# Mutational analysis of a minibinder against a ChrR-like cupin

A methionine, with its long and pliable nonpolar side chain, lay among the β-strands of the site examined here. Leucines and isoleucines accompanied it, with histidines and charged residues nearby. The target was a ChrR-like cupin domain-containing protein from Enterobacterales, and the binder was a helical miniprotein of 68 residues.

Target sequence: MHKRTLASLHYENMPYDGVHYHILKRETPGHTALLKLDAGSRQPARFHPGWVKLMVLSGELKVDDQTLQPHEMLIIPANTAYTVQAITEVICLAISELDGAELAR

Starting binder sequence: SKTLEERAEEFLEKAKAGELTSEEIKQGIAEILDALFAHIEDLSPEEIKRIIEALKSGVAILFAKQNQ

Predicted structure:
Amino acid sequence: MHKRTLASLHYENMPYDGVHYHILKRETPGHTALLKLDAGSRQPARFHPGWVKLMVLSGELKVDDQTLQPHEMLIIPANTAYTVQAITEVICLAISELDGAELAR
Amino acid sequence: SKTLEERAEEFLEKAKAGELTSEEIKQGIAEILDALFAHIEDLSPEEIKRIIEALKSGVAILFAKQNQ
Repeated sequence: MHKRTLASLHYENMPYDGVHYHILKRETPGHTALLKLDAGSRQPARFHPGWVKLMVLSGELKVDDQTLQPHEMLIIPANTAYTVQAITEVICLAISELDGAELAR
Repeated sequence: SKTLEERAEEFLEKAKAGELTSEEIKQGIAEILDALFAHIEDLSPEEIKRIIEALKSGVAILFAKQNQ
């Protein structure tokens, strides 16, 4: 059995299967978070009211048609829908200008 | 004055020495990341790499403390 869910037991409430979310700093109306994604996890398309700055620390993360390697960064503009898929287990940091994400389907 | 690279390394050394609480580690990671994005255009590739490695190590230490 793969241990991807074991790592999530140490984080905040996880709204999506295989995603572990930990707030590092709240700077209302935004925040900075650490994300840990189980290998193979896939999240539905979403968007944020503000920009999101994302940096991969380990693993391979697919964002739409791009694959981010460790140490690569991506800025997602406000109100821009994107999907996320962890190719491997991923650890990444995210800065959100404004709290609140919405599903885009 | 200290460079962002020196701040990141000093942060990591304190975290490794057990001198920082989990909350201080979280705060340090967030502050160094904010600064990295703000100054990315002014940093050399080598400085960026070292800052990112310090962030990765800080995250690993944070996870280890939370698993205890």

All structures were predicted, and each mutation's effect was judged from the modelled interface rather than measured.

The starting binder met the target with its second and third helices. From helix 2, Ile29, Leu33 and Phe37 covered a nonpolar surface that included target Leu24, Met55, Leu93 and Ile95. From helix 3, Ile52, Lys56, Val59 and Phe63 extended the interface over target His71, Leu57 and Leu34. Each design was made from, and compared with, the best sequence found up to that point, termed the parent sequence.

## Lys56Pro

Lys56Pro was predicted to weaken binding. In helix 3 of the parent sequence, Lys56 rested against target Leu57, whereas the proline variant could not be placed reliably. Proline lacks both lysine's long aliphatic stem and the backbone NH needed for helical hydrogen bonding, so lost packing or a distorted helix could have been responsible. The starting sequence was retained.

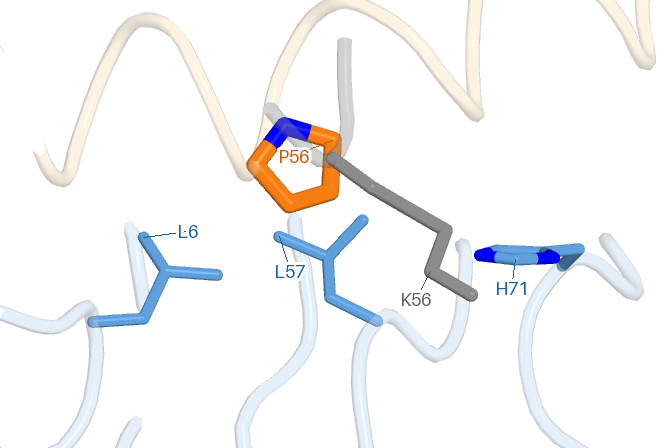
Lys56Pro is shown near target Leu6, Leu57 and His71, with the old side chain gray, the new one orange and target residues blue. These views use one predicted model apiece and draw its polar contacts as dashes; the text follows the consensus of the predictions, so the two can differ.

## Lys16Gln, Ile40Trp and Gln66Met

Together, Lys16Gln, Ile40Trp and Gln66Met were expected to enhance affinity greatly. In helix 2, Ile40 had reached only target Met73, but the broad indole of Trp40 covered Met55 as well. In helix 3, Met66 settled against target His22, which Gln66 had only brushed. Position 16, in helix 1, made no consistent contact in either form. Meanwhile, binder Lys26 lost its hydrogen bond and packing with His22, and binder Leu33 lost contact with Met55.

Added nonpolar coverage plausibly outweighed these losses, although no mutation could be credited individually. This design became the parent sequence.

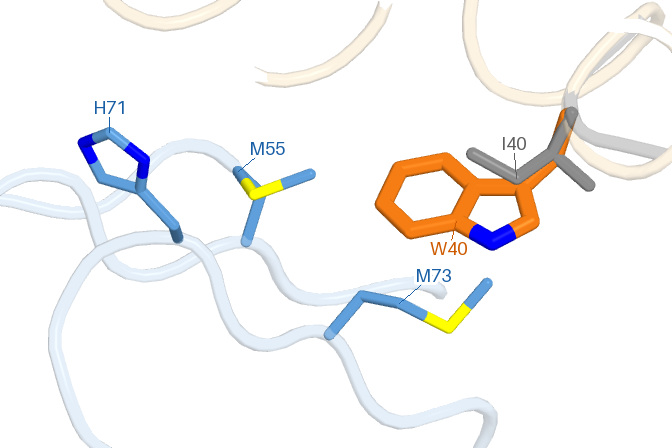
Ile40Trp is shown with target Met55, His71 and Met73.

## Ile52Lys and Lys56Glu

The design combining Ile52Lys and Lys56Glu underperformed badly in silico and was set aside. These helix 3 positions had packed against target Met55 and His71 (Ile52) and Leu57 (Lys56), but no dependable arrangement emerged for the variant. The first mutation put a charge on a largely nonpolar surface, and the second brought a carboxylate on a shorter stem toward a leucine. Either could have been costly.

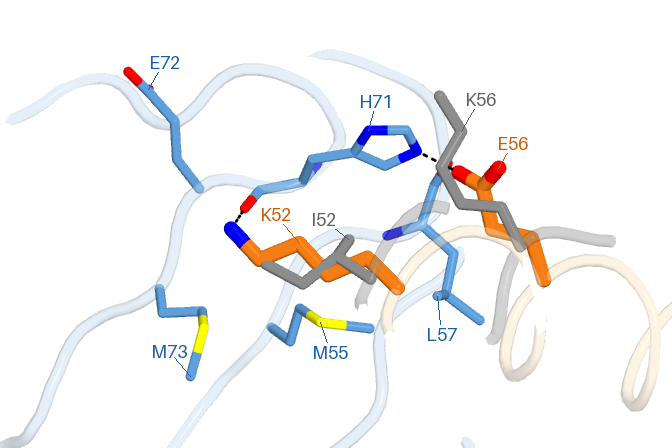
Ile52Lys and Lys56Glu are shown with target Met55, Leu57, His71 and Met73.

## Ala30Ile, Glu31Ser and Leu55Tyr

Ala30Ile, Glu31Ser and Leu55Tyr were jointly predicted to impair binding severely, and were not kept. In helix 2, Ala30 had sat against target Lys25 and Thr32, while Glu31 had grazed Lys25. Binder Leu55, in helix 3, had lightly touched target Leu93. The variant's position was uncertain, leaving crowding by isoleucine or tyrosine, and removal of an acid near the lysine, as possible causes.

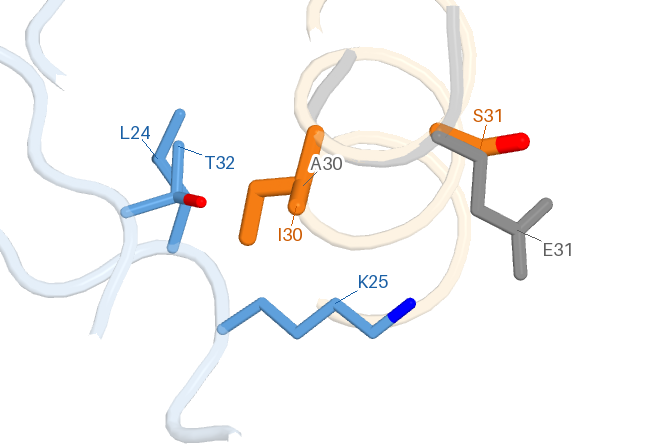
Ala30Ile and Glu31Ser are overlaid on the parent's pose beside target Leu24, Lys25 and Thr32.

## Glu53Arg, Leu55Met and Leu62Phe

Introducing Glu53Arg, Leu55Met and Leu62Phe into helix 3 was expected to reduce affinity sharply. Arg53 lost the glutamate's faint contact with target His71, and the new methionine only skimmed target Met55 and Leu93. Phe62 packed against target Leu34, where the leucine had merely approached Leu24 and Leu34, and binder Leu36 moved closer to target Met55. These modest shifts did not explain so large a decline. The parent sequence stood.

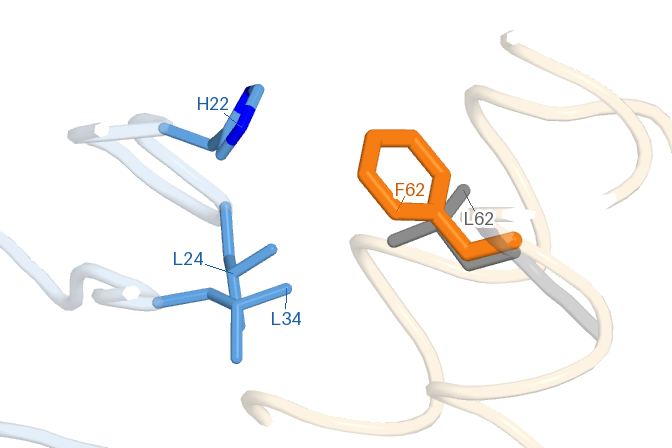
Leu62Phe is shown with target His22, Leu24 and Leu34.

## Asp34Tyr and Leu36Ser

The helix 2 pair Asp34Tyr and Leu36Ser was predicted to leave binding essentially unchanged. Tyr34 lay against target Glu27 and Ile95, whereas the short aspartate had scarcely reached Ile95. Ser36, like the leucine before it, was only marginally in contact with target Met55.

Elsewhere, binder Lys26 formed a salt bridge with target Glu12, while binder Leu33 and Phe37 picked up target Met55 and Leu54, respectively. Binder Val59 lost target Leu57. Gains and losses may have cancelled, and the pair was not adopted.

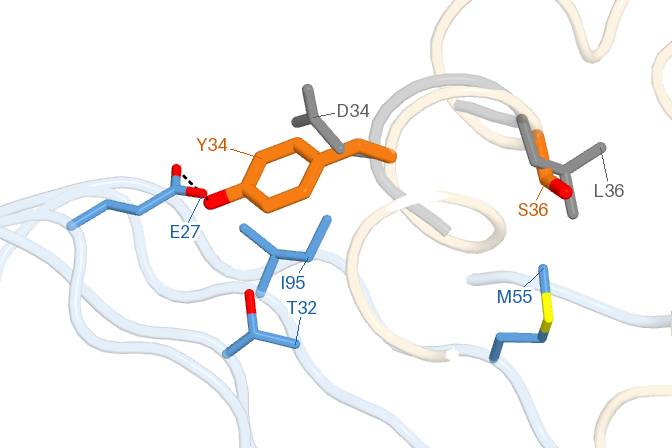
Asp34Tyr and Leu36Ser are shown with target Glu27, Thr32, Met55 and Ile95.

## Leu33Asn, Lys49Thr and Phe63Met

With Leu33Asn, Lys49Thr and Phe63Met, binding was predicted to weaken substantially, and the design was discarded. Leu33, in helix 2, had covered target Leu93 and Ile95. In helix 3, Phe63 had spanned target Leu34, Lys36 and Ile91, while Lys49 lay at the fringe of His71. No reliable complex was obtained. A polar amide on a nonpolar patch and the loss of a broad aromatic ring were both credible liabilities.

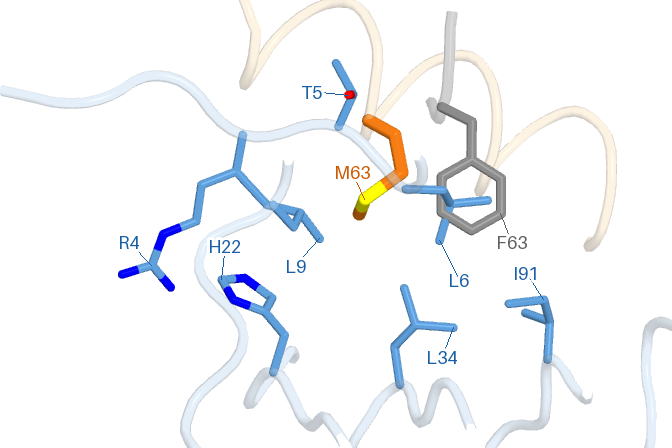
Phe63Met is shown with target residues including His22, Leu34 and Ile91.

## Leu36Arg, Lys56Glu and Phe63Arg

Leu36Arg, Lys56Glu and Phe63Arg together underperformed by a wide margin in silico, so none was carried forward. The original binder residues had lain at the edge of target Met55 (Leu36), on Leu57 (Lys56) and across Leu34, Lys36 and Ile91 (Phe63). The variant had no well-defined placement. Burying charges is unfavorable, and Arg63 might also have been repelled by target Lys36, but these effects could not be separated.

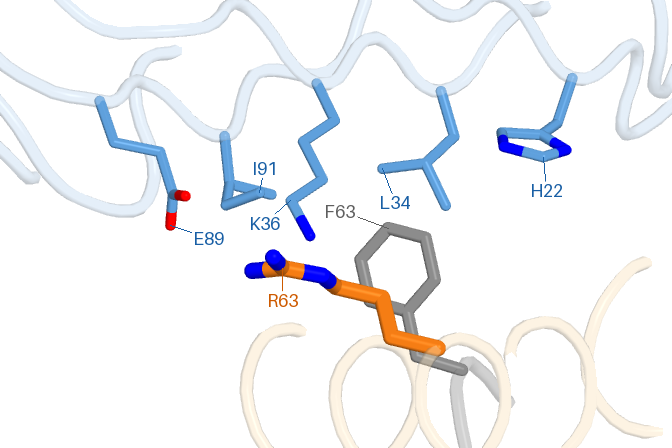
Phe63Arg is overlaid on the parent's pose near target His22, Leu34, Lys36, Glu89 and Ile91.

## Ile29Leu, Ala30Leu and Glu53Leu

The combination of Ile29Leu, Ala30Leu and Glu53Leu was expected to reduce affinity markedly and was rejected. In helix 2, Ile29 had bridged target Leu24 and Leu93, next to the contact of Ala30 with target Lys25 and Thr32. Glu53, in helix 3, had just reached target His71. Although the variant was more hydrophobic, it could not be positioned with confidence, suggesting that shape mattered as well as nonpolar character.

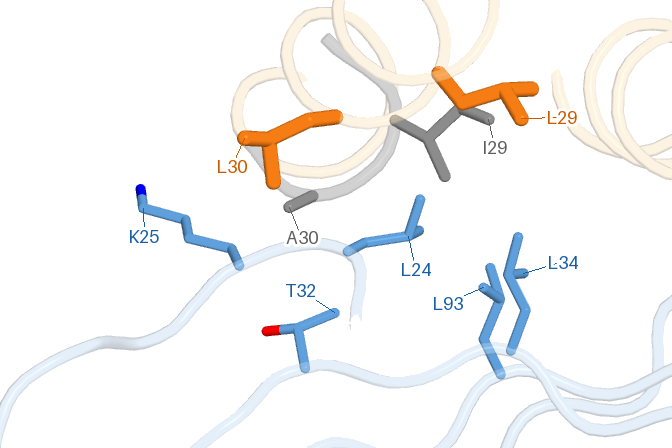
Ala30Leu and Ile29Leu are shown with target Leu24, Lys25, Thr32, Leu34 and Leu93.

## Ile29Phe and Lys56Val

Ile29Phe with Lys56Val was predicted to impair binding considerably, leaving the parent sequence in place. Ile29 had fitted against target Leu24 and Leu93, and Lys56 against Leu57, but the variant's binding mode was unresolved. A rigid phenyl ring may have suited the space at position 29 poorly. Valine, like proline and glutamate, offered less aliphatic reach at position 56, and it is also a weak helix former.

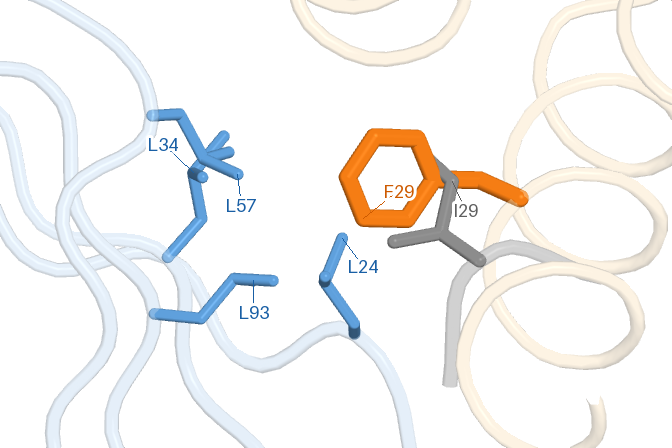
Ile29Phe is shown with target Leu24, Leu34, Leu57 and Leu93.

## Lys26Trp and Ile29Leu

A design carrying Lys26Trp and Ile29Leu underperformed heavily in silico and was dropped. Both original helix 2 residues had contacted target Leu24, with Ile29 also meeting Leu93. The variant yielded no trustworthy pose. Tryptophan may have been too bulky, or leucine's different branching may have spoiled the fit. Every replacement of Ile29 had accompanied a large decline, though always alongside other mutations.

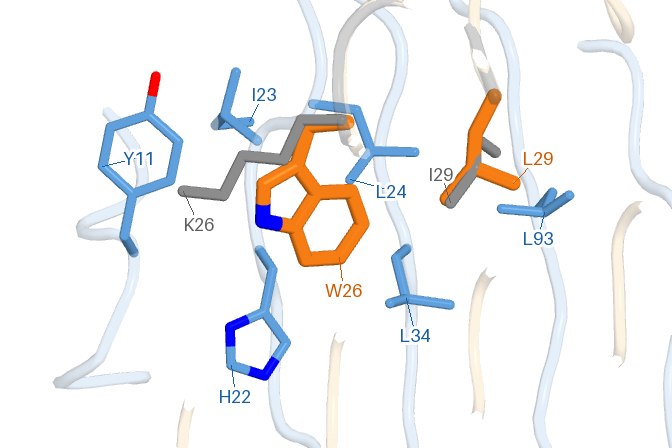
Lys26Trp and Ile29Leu are overlaid on the parent's pose near target Tyr11, His22, Leu24 and Leu93.

## Glu31Asp

Glu31Asp was expected to have little effect on affinity. The glutamate in helix 2 had only grazed target Lys25, whereas the shorter aspartate formed a salt bridge with it. Binder Leu36 also packed more closely against target Met55. Ion pairs at an interface edge compete with water, which may explain why the new bridge brought no clear benefit. The parent sequence was kept.

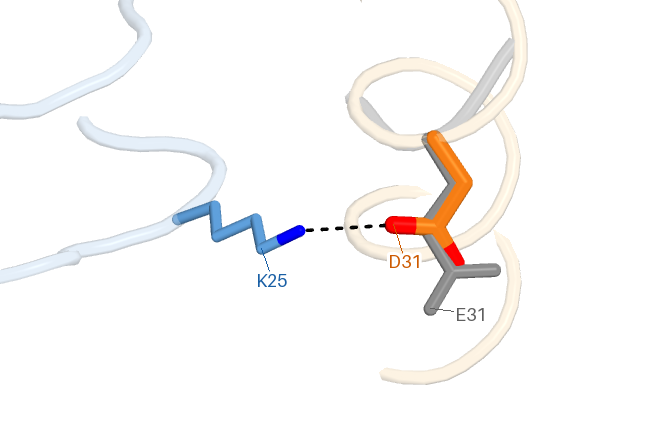
Glu31Asp is shown with target Lys25.

## Gln27Asp and Glu31Asp

Pairing Gln27Asp with Glu31Asp was predicted to improve binding. Binder Gln27, in helix 2, had packed against target Lys25, while Asp27 only lightly touched Leu24 and Lys25. Asp31 again bridged to Lys25, although it also lay near the like charge of target Glu27.

Since Glu31Asp alone had been neutral, the gain appeared to require Gln27Asp, either independently or in partnership. Additional negative charge near the target lysine offered a plausible reason. Both mutations entered the parent sequence.

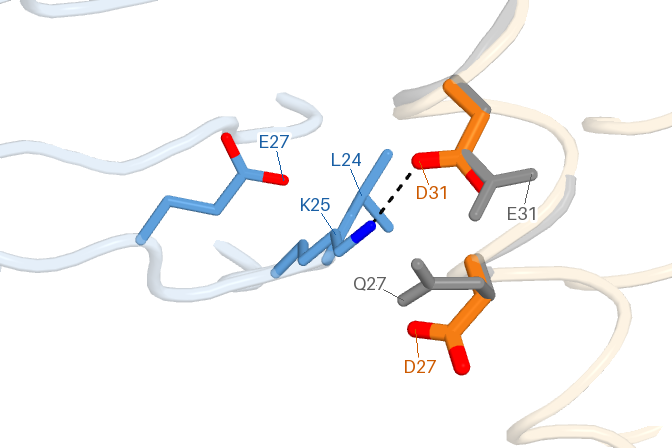
Gln27Asp and Glu31Asp are shown with target Leu24, Lys25 and Glu27.

## Ala30Gly

Ala30Gly was predicted to weaken binding drastically and was not retained. The alanine methyl had nestled against target Lys25 and Thr32, and without it the binder could not be docked with any certainty. Glycine presumably left a gap and made helix 2 more flexible. Taken with the earlier designs bearing larger residues here, this suggested a narrow tolerance for size.

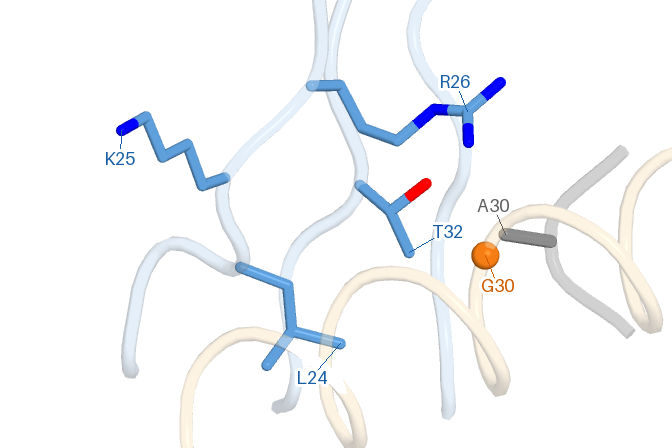
Ala30Gly is shown with target Leu24, Lys25, Arg26 and Thr32.

## Ser22Ile

Ser22Ile performed about as well as the parent sequence in silico. Neither side chain at this helix 2 position made lasting contact with the target, so the added hydrophobic bulk apparently had nothing to cover. Binder Phe63 lost its contact with target Lys36 at no evident cost. The serine was kept.

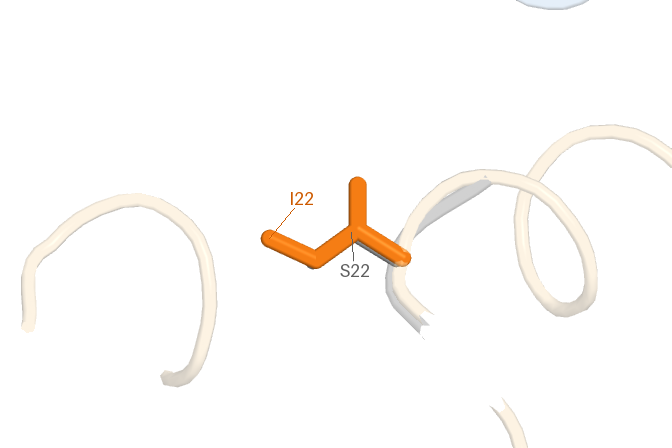
Ser22Ile is shown with no target residue close enough to be drawn.

## Asp34Arg

Asp34Arg was predicted to strengthen binding. The aspartate in helix 2 had made only slight contact with target Ile95. Arginine extended along both Ile95 and target Glu27 and formed a salt bridge with the latter, while binder Asp27 drew closer to target Lys25.

Tyrosine had reached the same target residues without a net gain, so charge complementarity probably mattered, although that earlier design also carried Leu36Ser. The arginine variant became the parent sequence.

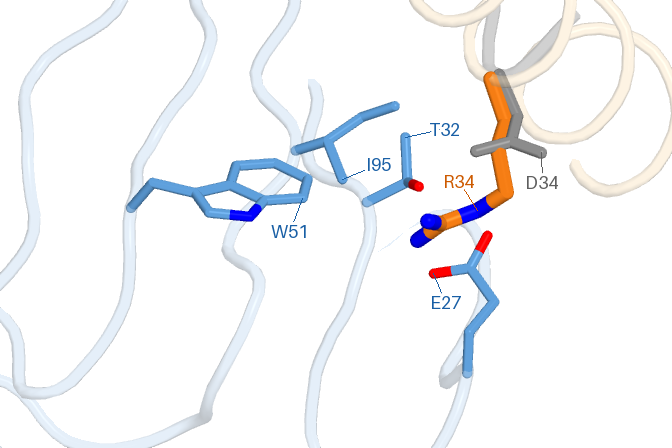
Asp34Arg is shown with target Glu27, Thr32, Trp51 and Ile95.

## Leu36Ala

Leu36Ala was expected to reduce affinity, and the leucine was retained. In this parent sequence, Leu36 packed from helix 2 against target Met55, which alanine no longer reached consistently. Binder Leu33 gained contact with Met55 and binder Glu53 hydrogen-bonded to target His71, but binder Asp27 slipped from Lys25.

Reduced coverage of the methionine was a likely cause. Serine had been tolerated here earlier, but that was alongside Asp34Tyr and in a parent whose leucine was less engaged.

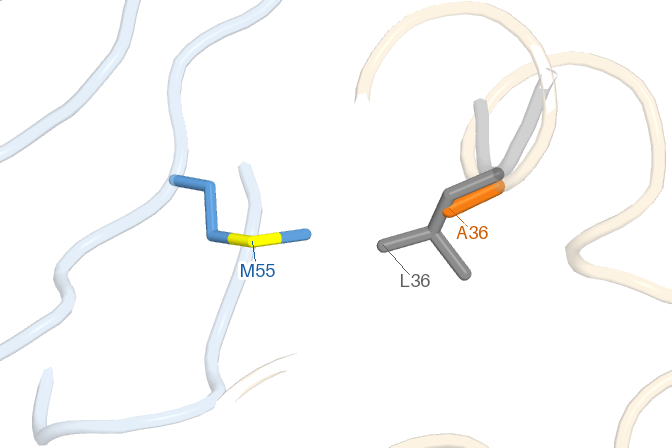
Leu36Ala is shown with target Met55.

## Ala30Leu

On its own, Ala30Leu was predicted to impair binding severely and was rejected. Leucine contacted target Lys25 and Thr32 just as alanine had, but binder Ile29 lost both Leu24 and Leu93, and binder Asp27 lost Lys25. Binder Leu33 gained target Met55, while binder Lys49 and Glu53 engaged target His71 through packing and a hydrogen bond, respectively.

The larger side chain seemed to wedge this part of helix 2 away from the target, at a cost that the new contacts did not repay.

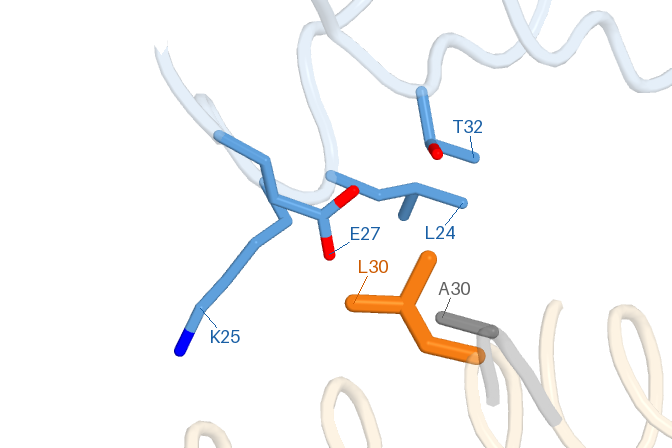
Ala30Leu is shown with target Leu24, Lys25, Glu27 and Thr32.

## The resulting design and the requirements of the site

The best design carried Lys16Gln, Gln27Asp, Glu31Asp, Asp34Arg, Ile40Trp and Gln66Met. Its interface was modelled with confidence, and it greatly outperformed the starting binder in silico.

Final binder sequence: SKTLEERAEEFLEKAQAGELTSEEIKDGIADILRALFAHWEDLSPEEIKRIIEALKSGVAILFAKMNQ

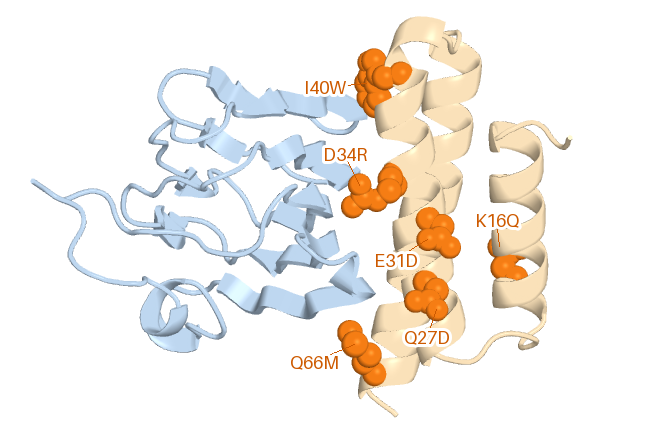
The final complex is shown with the target pale blue, the binder pale orange and side chains differing from the start as orange spheres.

The predictions favored broad nonpolar coverage of the target's strands. Binder Leu36, Phe37, Trp40 and Ile52 surrounded target Met55, with the aromatic residues also covering Met73. Binder Ile29, Leu33 and Leu55 covered the patch formed by target Leu24, Leu93 and Ile95. Binder Val59, Phe63 and Met66 continued the interface across target Leu57, Leu34, Ile91 and His22. Most of these positions were never mutated alone, so their individual importance remained uncertain.

At the polar edge, the predictions favored complementary charge: aspartates at binder positions 27 and 31 beside target Lys25, and arginine at position 34 opposite target Glu27. The clearest steric preference was for alanine at binder position 30, where both glycine and leucine were strongly disfavored. Shortening binder Leu36 to alanine and placing proline at position 56 were also disfavored. Evidence from combined mutations further argued against replacing binder Ile29, Lys56 or Phe63, and against placing polar or charged side chains on the nonpolar center of the site.